Designing a minibinder against a putative geranylgeranyl pyrophosphate synthase

How does a small protein grip a surface that is partly oily and partly charged? This site, on a putative geranylgeranyl pyrophosphate synthase from Bilateria, sets leucine, isoleucine, valine and tyrosine among glutamines, aspartates, an arginine and a lysine. A binder must cover nonpolar surface while leaving the polar groups with partners or access to water.

The target sequence: MEEINICNDIPYSKNGDRDQDEKLLQPFKYILQVPGKHMREKLAKAFNYWLKIPSDKLNVIVEIVQILHNSSLLLDDIQDNSVLRRGIPVAHSIYGIPSTINAANYVIFIALEKTLSLDHPNATQVYTEQLLELHRGQGMEIYWRDNFLCPSESEYKQMTMKKTGGLFMLAVRLMQLFSDNKSDFSKIAGIIGLIFQIRDDYGNLMLKEFTENKSFCEDLTEGKFSFPIMHAIRNRPDDGQVMQILRLRTKDVDVKKYCVSLLEKFGSFAYTRETLENLVIEAKKEIDRLGGNPHLDALLNEFCNWNPPDREE

The starting binder, 67 residues long: SFEELFIMVLKFLMKNKDVDHDEVFKAFFKARQNGASEEEIFEEVRKILKEQGVDLDEFDEMYERLL

Predicted starting complex, target first:
Amino acid sequence: MEEINICNDIPYSKNGDRDQDEKLLQPFKYILQVPGKHMREKLAKAFNYWLKIPSDKLNVIVEIVQILHNSSLLLDDIQDNSVLRRGIPVAHSIYGIPSTINAANYVIFIALEKTLSLDHPNATQVYTEQLLELHRGQGMEIYWRDNFLCPSESEYKQMTMKKTGGLFMLAVRLMQLFSDNKSDFSKIAGIIGLIFQIRDDYGNLMLKEFTENKSFCEDLTEGKFSFPIMHAIRNRPDDGQVMQILRLRTKDVDVKKYCVSLLEKFGSFAYTRETLENLVIEAKKEIDRLGGNPHLDALLNEFCNWNPPDREE
Amino acid sequence: SFEELFIMVLKFLMKNKDVDHDEVFKAFFKARQNGASEEEIFEEVRKILKEQGVDLDEFDEMYERLL
Repeated sequence: MEEINICNDIPYSKNGDRDQDEKLLQPFKYILQVPGKHMREKLAKAFNYWLKIPSDKLNVIVEIVQILHNSSLLLDDIQDNSVLRRGIPVAHSIYGIPSTINAANYVIFIALEKTLSLDHPNATQVYTEQLLELHRGQGMEIYWRDNFLCPSESEYKQMTMKKTGGLFMLAVRLMQLFSDNKSDFSKIAGIIGLIFQIRDDYGNLMLKEFTENKSFCEDLTEGKFSFPIMHAIRNRPDDGQVMQILRLRTKDVDVKKYCVSLLEKFGSFAYTRETLENLVIEAKKEIDRLGGNPHLDALLNEFCNWNPPDREE
Repeated sequence: SFEELFIMVLKFLMKNKDVDHDEVFKAFFKARQNGASEEEIFEEVRKILKEQGVDLDEFDEMYERLL
């Protein structure tokens, strides 16, 4: 009467394990204590002007994207050796790198579980494709940074559309599964991703409000080929100073201020502002081509009303 | 090291705003590209600073501390 069935003895928590999840998700819940700007939710709601999906589907899709965004922040902070996120210490400085990596990976599968709950046969294919693109973009950014290989502007834009635009495209593609509107939104999603990333890159070097939530010019310490830095290196290949400062991984504020003055002198900030202005124009043209969207227009206008002061020091 | 020499030169130039920084670093990186040693790079930079009328006492002292 003795049965040996190892599969029946292996536990599977169909409804989860609440007490264990409280422990395992601490690093993820930690970064949620300071709310983001909810831009991905606002964008999804703006895209629903075109897509007109039911609010229950929209809410689940917003949750999926928010989980993935916050998971990516946990991993980015480790990969970038960051010290602050949203004005507080990074999660891995509190909980350790192993627990933070496990939490970030775990919530990717929680987001997949929510994707399955949409109950659409193509949902997991969309999720898989966009997560692959996200990792391809992030992987290339790390590769360039760690090997001191400055990308071209085209390479930067392709990486950024995969990394940043990929989450917007995931939201749109998941929403389209429940919509009669089968328009191709890949161009507008990519442009929005570029605007977000290039604006973030600019702000990291120039805006005091970015320093309130992150360390001063953290991209210089990381050694990141951000958009203004990439332009300076590509436009002044014989100079050598900006690349050498990146190689230092410096925390010295005076060296960082000097590098910022070089970027201004080389016209990199002016070029960055011009590129952002042109991308906003292209975004508005693409919105008009897609039949107009007053909600998305309003978001772009709100987003683009920042004008950083010139650095006078 | 080369990195230490770069930092030393950069910090000196931040104190000496009237120096043509572009000329100095052009010579610095050209010499590096041509395989110059750290001492050779120092001498090239020193030569350019002297031509621009810079008092070299502090620059030389900074290099001695680097060694």

All structures and effects on binding here are computed, not measured, and reflect how a model judges the interface.

The binder presents its first two helices to the target's stretch from D238 to K265. Each trial alters the working design, meaning the best one so far, and is compared with it. Substitutions are always in the binder.

Q: Trial 1 is S1->G. The serine begins the chain and has no steady contact with the target. What does removing its side chain do?

A: The variant ranks about the same. Glycine makes no steady contact either, so the interface probably has little to gain or lose here. The starting sequence remains the working design.

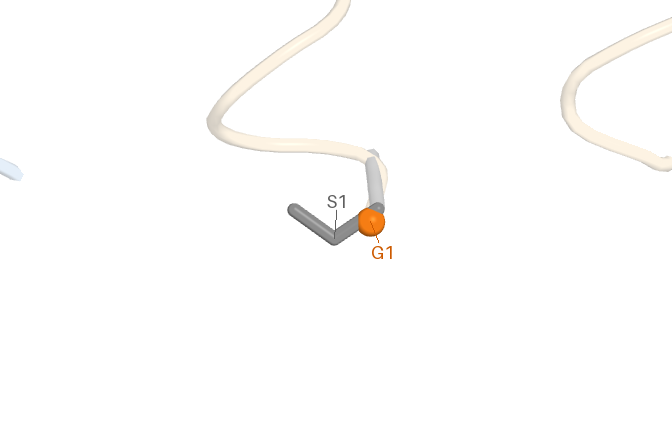
S1->G, with no target residue near enough to draw; in the close-ups, old side chains are gray, new ones orange and target residues blue. The close-ups each come from a single predicted structure, whose polar contacts are dashed; the text goes by what most predictions agree on, which may be fewer bonds.

Q: Trial 2 is I7->V + L10->F + F25->T + F29->H. On helix 1, I7 touches target L248, and L10 touches target V255 and Y258. On helix 2, F25 lies against target Q241, and F29 against target G240, Q241 and Q244. How does this combination fare?

A: It ranks far worse and is dropped. The model cannot place the binder with confidence, so there are no new contacts to read. Reshaping two aliphatic side chains while making two phenylalanines polar may disrupt the fit, but no single substitution can be blamed.

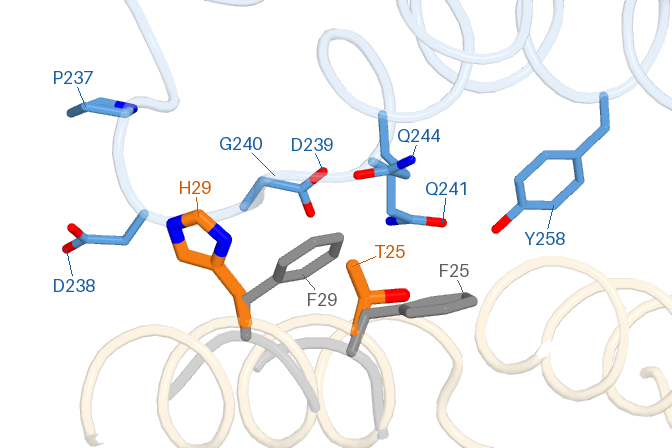
F29->H and F25->T, laid onto the earlier design's pose, with target P237 to Q241, Q244 and Y258.

Q: Trial 3 is A36->G, in a binder loop with no steady target contact. Does a more flexible residue matter there?

A: Predicted affinity is essentially unchanged. G36 also stays clear of the target, and the loop appears to tolerate losing a methyl group. Alanine stays.

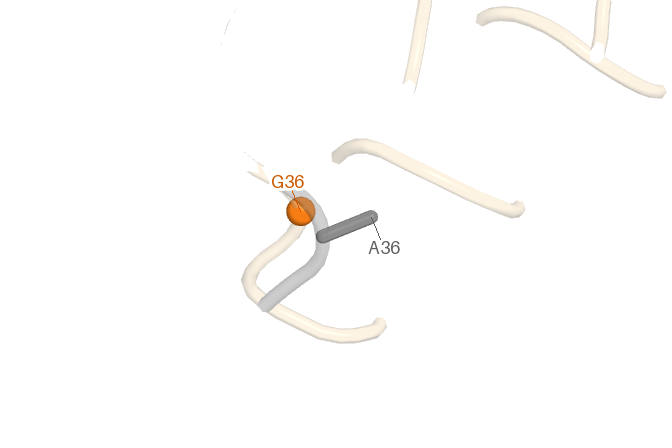
A36->G, with no target residue close enough to be shown.

Q: Trial 4 is E3->L. This helix 1 glutamate rests against target L248. What happens when leucine meets leucine?

A: The substitution is computed to be strongly unfavorable, and it is discarded. No reliable bound arrangement emerges, and the old contact does not explain so large a loss. One possibility is that this position, also near target Q244 and R247, needs a polar tip.

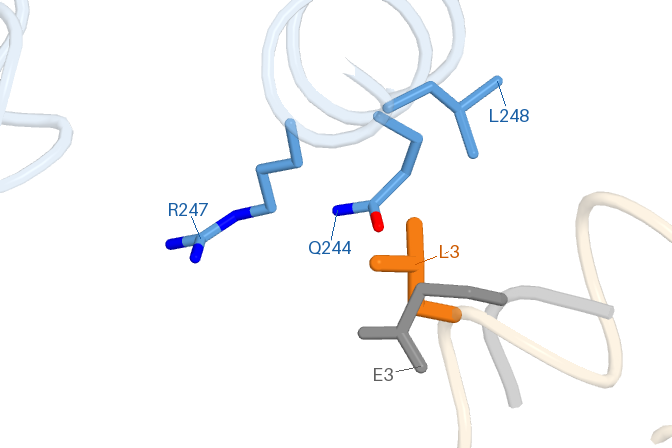
E3->L beside target Q244, R247 and L248.

Q: Trial 5 is L10->A + D22->E + F25->I + F29->N. L10 meets target V255 and Y258, while F25 and F29 share target Q241, with F29 also reaching G240 and Q244. D22, on helix 2, forms a salt bridge with target K265 but sits near the like charge of target D239. What is the net effect?

A: The predicted effect is strongly negative, so the working design stands. The binder's position becomes uncertain. Glutamate keeps the charge at position 22, which makes the loss of nonpolar bulk elsewhere a plausible cause, though the four are not tested separately here.

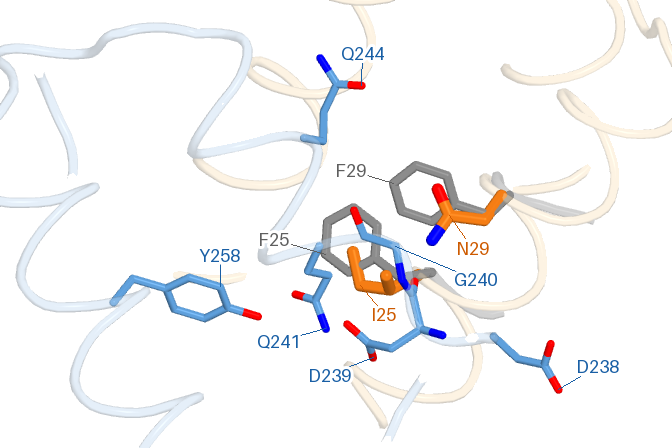
F29->N and F25->I, overlaid on the earlier design's pose, with target D238 to Q241, Q244 and Y258.

Q: Trial 6 is F6->K. This helix 1 ring nestles among target Q241, Q244, I245 and L248. How does a long, charged side chain do in its place?

A: The variant is predicted to bind far more weakly and is set aside. The model finds no convincing placement for it. Lysine probably cannot reproduce the flat ring's fit, and its charge would be costly to bury beside target I245 and L248.

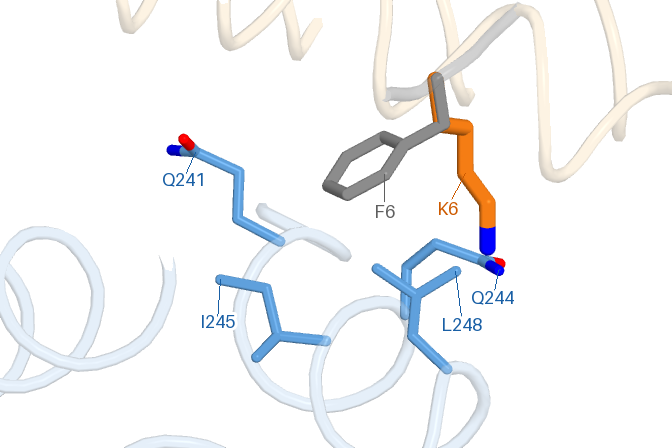
F6->K, placed on the earlier design's pose, among target Q241, Q244, I245 and L248.

Q: Trial 7 is I7->M. The isoleucine touches target L248. What comes of a longer, unbranched side chain?

A: The predicted effect is neutral, and isoleucine stays. M7 keeps target L248 and reaches V255, while binder E3 loses its contact with L248. The gain and loss may cancel, or both may be minor.

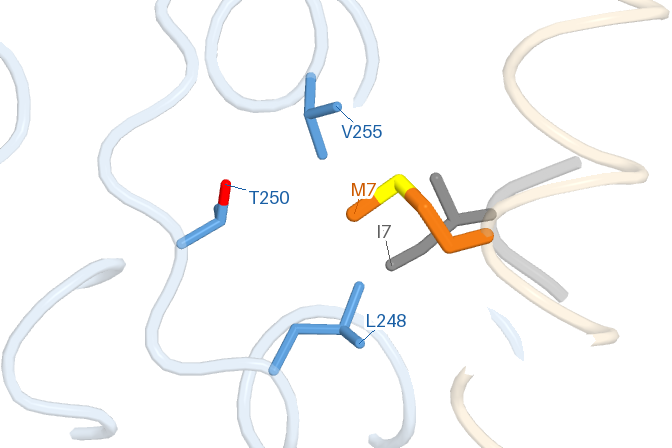
I7->M near target L248, T250 and V255.

Q: Trial 8 is F6->H + M14->Q + F25->L + F29->L. F6 sits among target Q241, Q244, I245 and L248, and M14, on helix 1, leans on target Y258. F25 covers target Q241, and F29 covers G240, Q241 and Q244. Where does this set rank?

A: It ranks far worse and is not kept. No bound position can be trusted. Helix 1 becomes more polar as helix 2 loses two aromatic rings, and either change, or both, could be responsible.

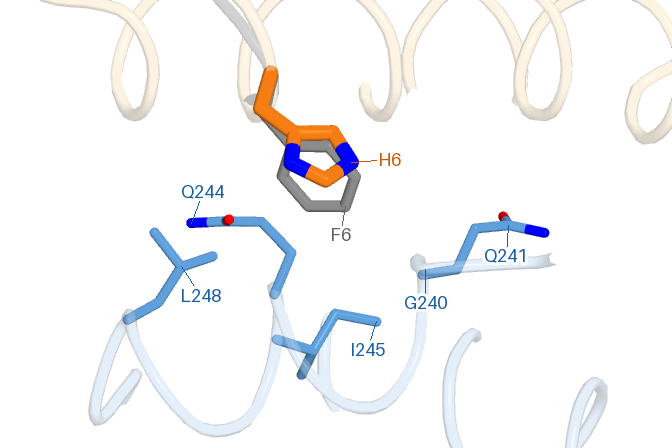
F6->H, superimposed on the earlier design's pose, with target G240, Q241, Q244, I245 and L248.

Q: Trial 9 is I7->Y, again replacing the isoleucine that touches target L248. What does a ring with a hydroxyl do here?

A: Predicted affinity is far higher, and this becomes the working design. Y7 lies against target L248, D252 and V255 and hydrogen-bonds to D252. Binder M14 gains contact with target V255, while binder E3 loses its hold on L248.

Methionine also reaches V255, without benefit, so that contact alone seems insufficient. Tyrosine probably suits this boundary because its ring covers nonpolar surface while its hydroxyl can partner the aspartate.

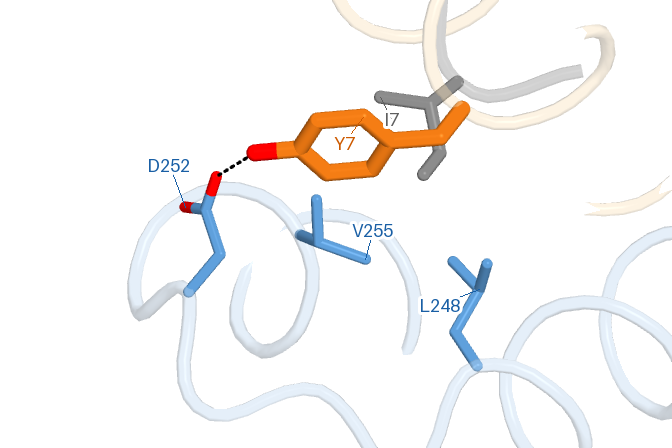
I7->Y with target L248, D252 and V255.

Q: Trial 10 is E3->Q. With Y7 in place, E3 only grazes target Q244, R247 and L248. Does its charge matter?

A: The two rank about level, so glutamate stays. Q3 settles against target R247. The glutamate has no steady salt bridge to lose, which may be why a neutral, polar side chain of similar size serves equally well.

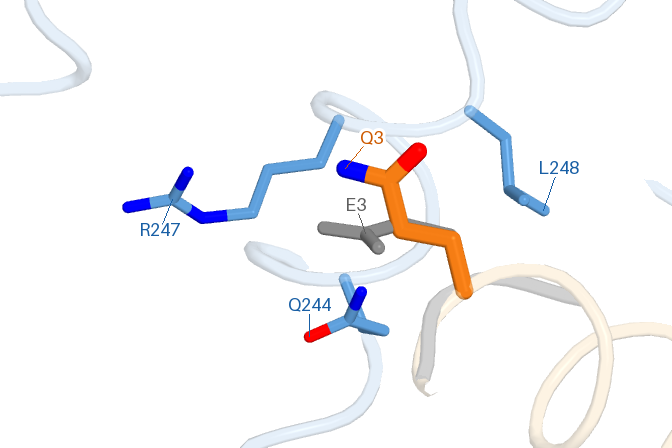
E3->Q next to target Q244, R247 and L248.

Q: Trial 11 is R32->Q. This helix 2 arginine just brushes target Q244. What follows from shortening and neutralizing it?

A: Predicted affinity holds steady, and arginine is retained. Q32 has the same faint contact, suggesting that this position lies at the fringe of the interface.

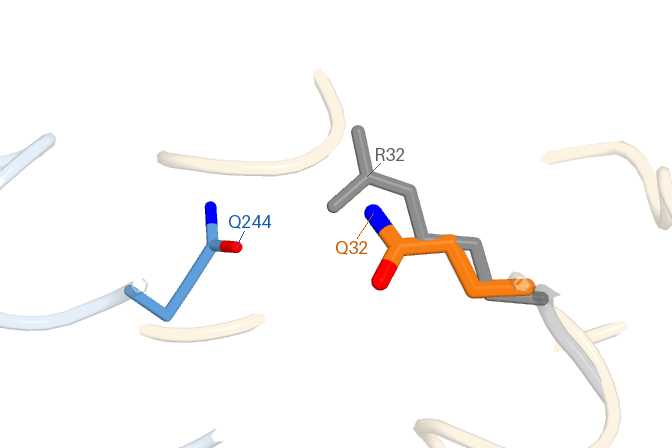
R32->Q near target Q244.

Q: Trial 12 is F25->L, this time alone. The phenylalanine lies against target Q241. How does another nonpolar residue compare?

A: The variant is predicted to bind far more weakly, so F25 stays. L25 makes only glancing contact with target Q241 and Y258, and binder F6 loses its contact with Q241 too. The broad ring seems both to cover the glutamine and to support neighboring packing. Losing it may also have contributed in trials 2, 5 and 8.

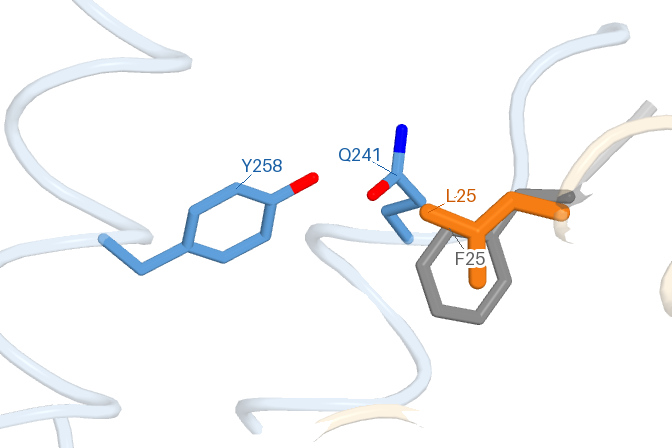
F25->L with target Q241 and Y258.

Q: Trial 13 is E3->D. The glutamate still only skims target Q244, R247 and L248. What does the same charge do on a shorter side chain?

A: The substitution is computed to be favorable, and D3 joins Y7 in the working design. It hydrogen-bonds to target Q244 and forms a salt bridge with target R247. In this setting, the shorter side chain apparently holds its carboxylate where both can reach it.

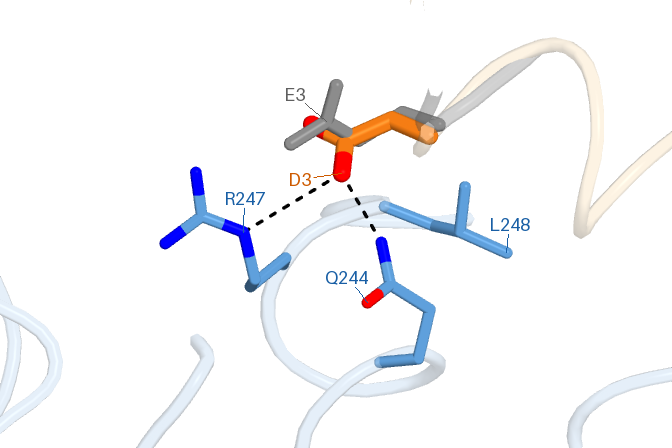
E3->D alongside target Q244, R247 and L248.

Q: Trial 14 is F6->W. F6 contacts target Q241, Q244, I245 and L248. What is the effect of a larger aromatic ring?

A: The variant ranks far worse, and F6 is kept. W6 still touches target Q244, I245 and L248 but loses Q241, and binder D3 loses its salt bridge with target R247. The bulkier ring probably shifts the local fit. Taken with the lysine result, this suggests that both shape and nonpolar character matter here.

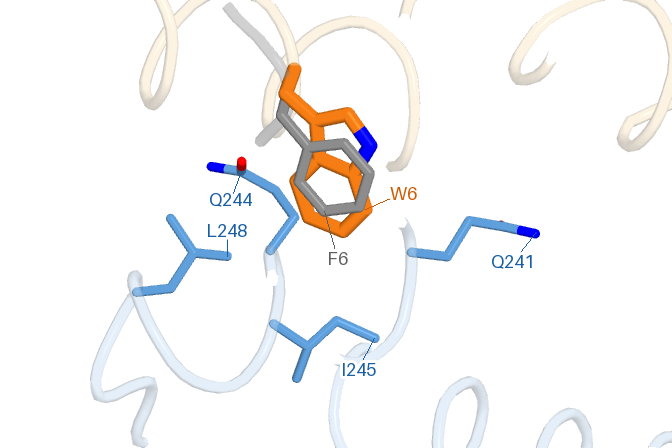
F6->W among target Q241, Q244, I245 and L248.

Q: Trial 15 is D3->Q + M14->I + H21->P + Q33->R. D3 has its hydrogen bond to target Q244 and salt bridge with R247, and M14 touches target D254, V255 and Y258. On helix 2, H21 now barely reaches target Y258, and Q33 has no steady contact. How does the balance fall?

A: The variant is predicted to bind more tightly, and all four substitutions are carried forward. Q3 gives up the aspartate's polar bonds but rests against target R247, and I14 keeps the methionine's partners. P21 sits against target Y258, and R33 hydrogen-bonds to the backbone of target D238. Binder K11 also comes into closer contact with target D252.

Proline can stack on an aromatic ring and is often tolerated near the start of a helix, while arginine has the length to reach the target's loop. Either could help, but no substitution can be credited alone.

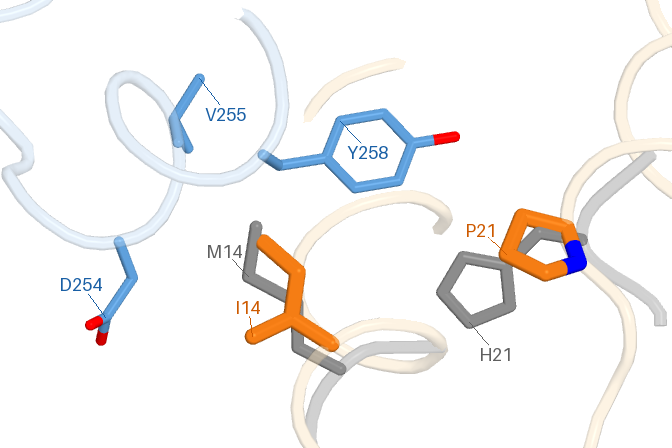
M14->I and H21->P with target D254, V255 and Y258.

Q: Trial 16 is K47->A, on helix 3, where the lysine has no steady target contact. Does removing this charge register?

A: The change is computed to be neutral and is not adopted. A47 makes no steady contact either, consistent with a position outside the interface.

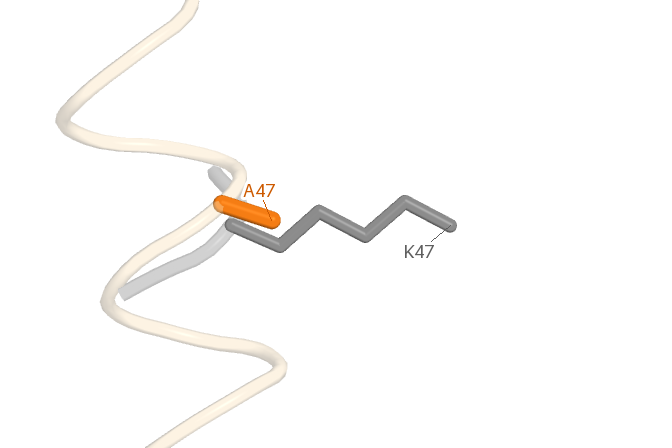
K47->A, with no target residue within drawing range.

Q: Trial 17 is Q3->D + R32->Q + L49->I + E61->R. Q3 rests against target R247, and R32 brushes target Q244. L49 on helix 3 and E61 on helix 4 have no steady target contact. What does this combination yield?

A: It ranks about the same, and the working design is unchanged. D3 regains the hydrogen bond to target Q244 and the salt bridge with R247, while Q32, I49 and R61 make no steady contact. The contacts do not explain the lack of gain. The aspartate's value may depend on its surroundings, or the other substitutions may offset it.

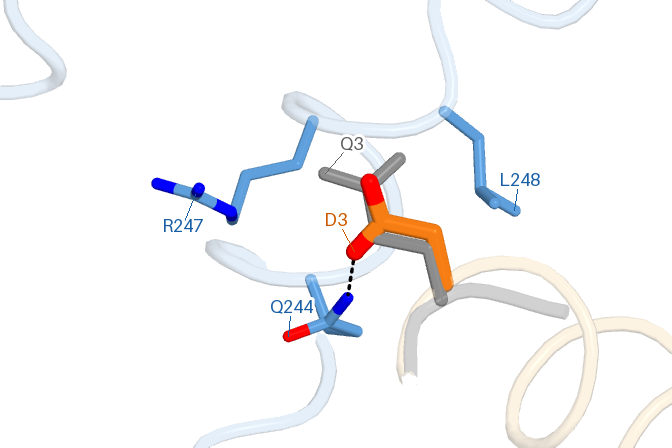
Q3->D beside target Q244, R247 and L248.

The best design overall comes from trial 15. It differs from the start by E3->Q + I7->Y + M14->I + H21->P + Q33->R, ranks far better, and has a confidently predicted interface.

Its sequence: SFQELFYMVLKFLIKNKDVDPDEVFKAFFKARRNGASEEEIFEEVRKILKEQGVDLDEFDEMYERLL

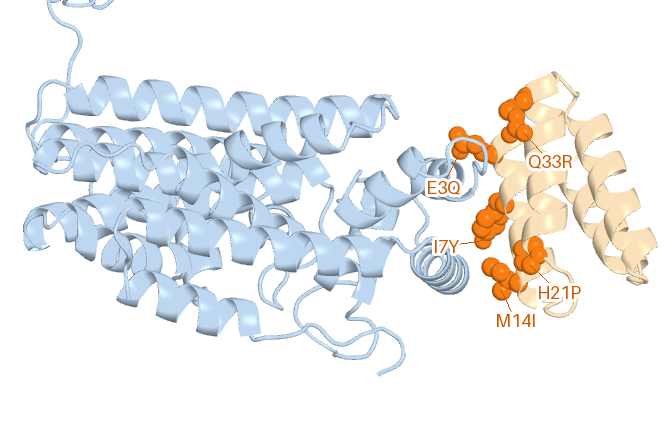
The whole final complex, with the target pale blue, the binder pale orange and side chains that differ from the start shown as orange spheres.

What does this target want from a binder? The predictions favor phenylalanine at binder position 6, among target Q241, Q244, I245 and L248, and at position 25, against Q241. They favor tyrosine at position 7, covering target L248 and V255 while hydrogen-bonding to D252, the largest predicted gain. Position 3 suits a polar residue, aspartate or glutamine, near target R247.

The best design also has binder L10, I14 and P21 around target Y258, and binder F2 and F29 against target Q244. Salt bridges join binder K11 to target D252 and D254, and binder D22 to target K265, while binder R33 reaches the backbone of target D238. None of these is tested alone, so their individual worth is less certain.

The predictions argue against lysine or tryptophan at position 6, leucine at positions 3 or 25, and replacing several nonpolar interface residues at once when the aromatic rings are among them. The substitutions tried away from the interface or at its fringe make little predicted difference. What the predictions favor overall is closely fitted aromatic packing, with polar groups placed where the target offers them partners.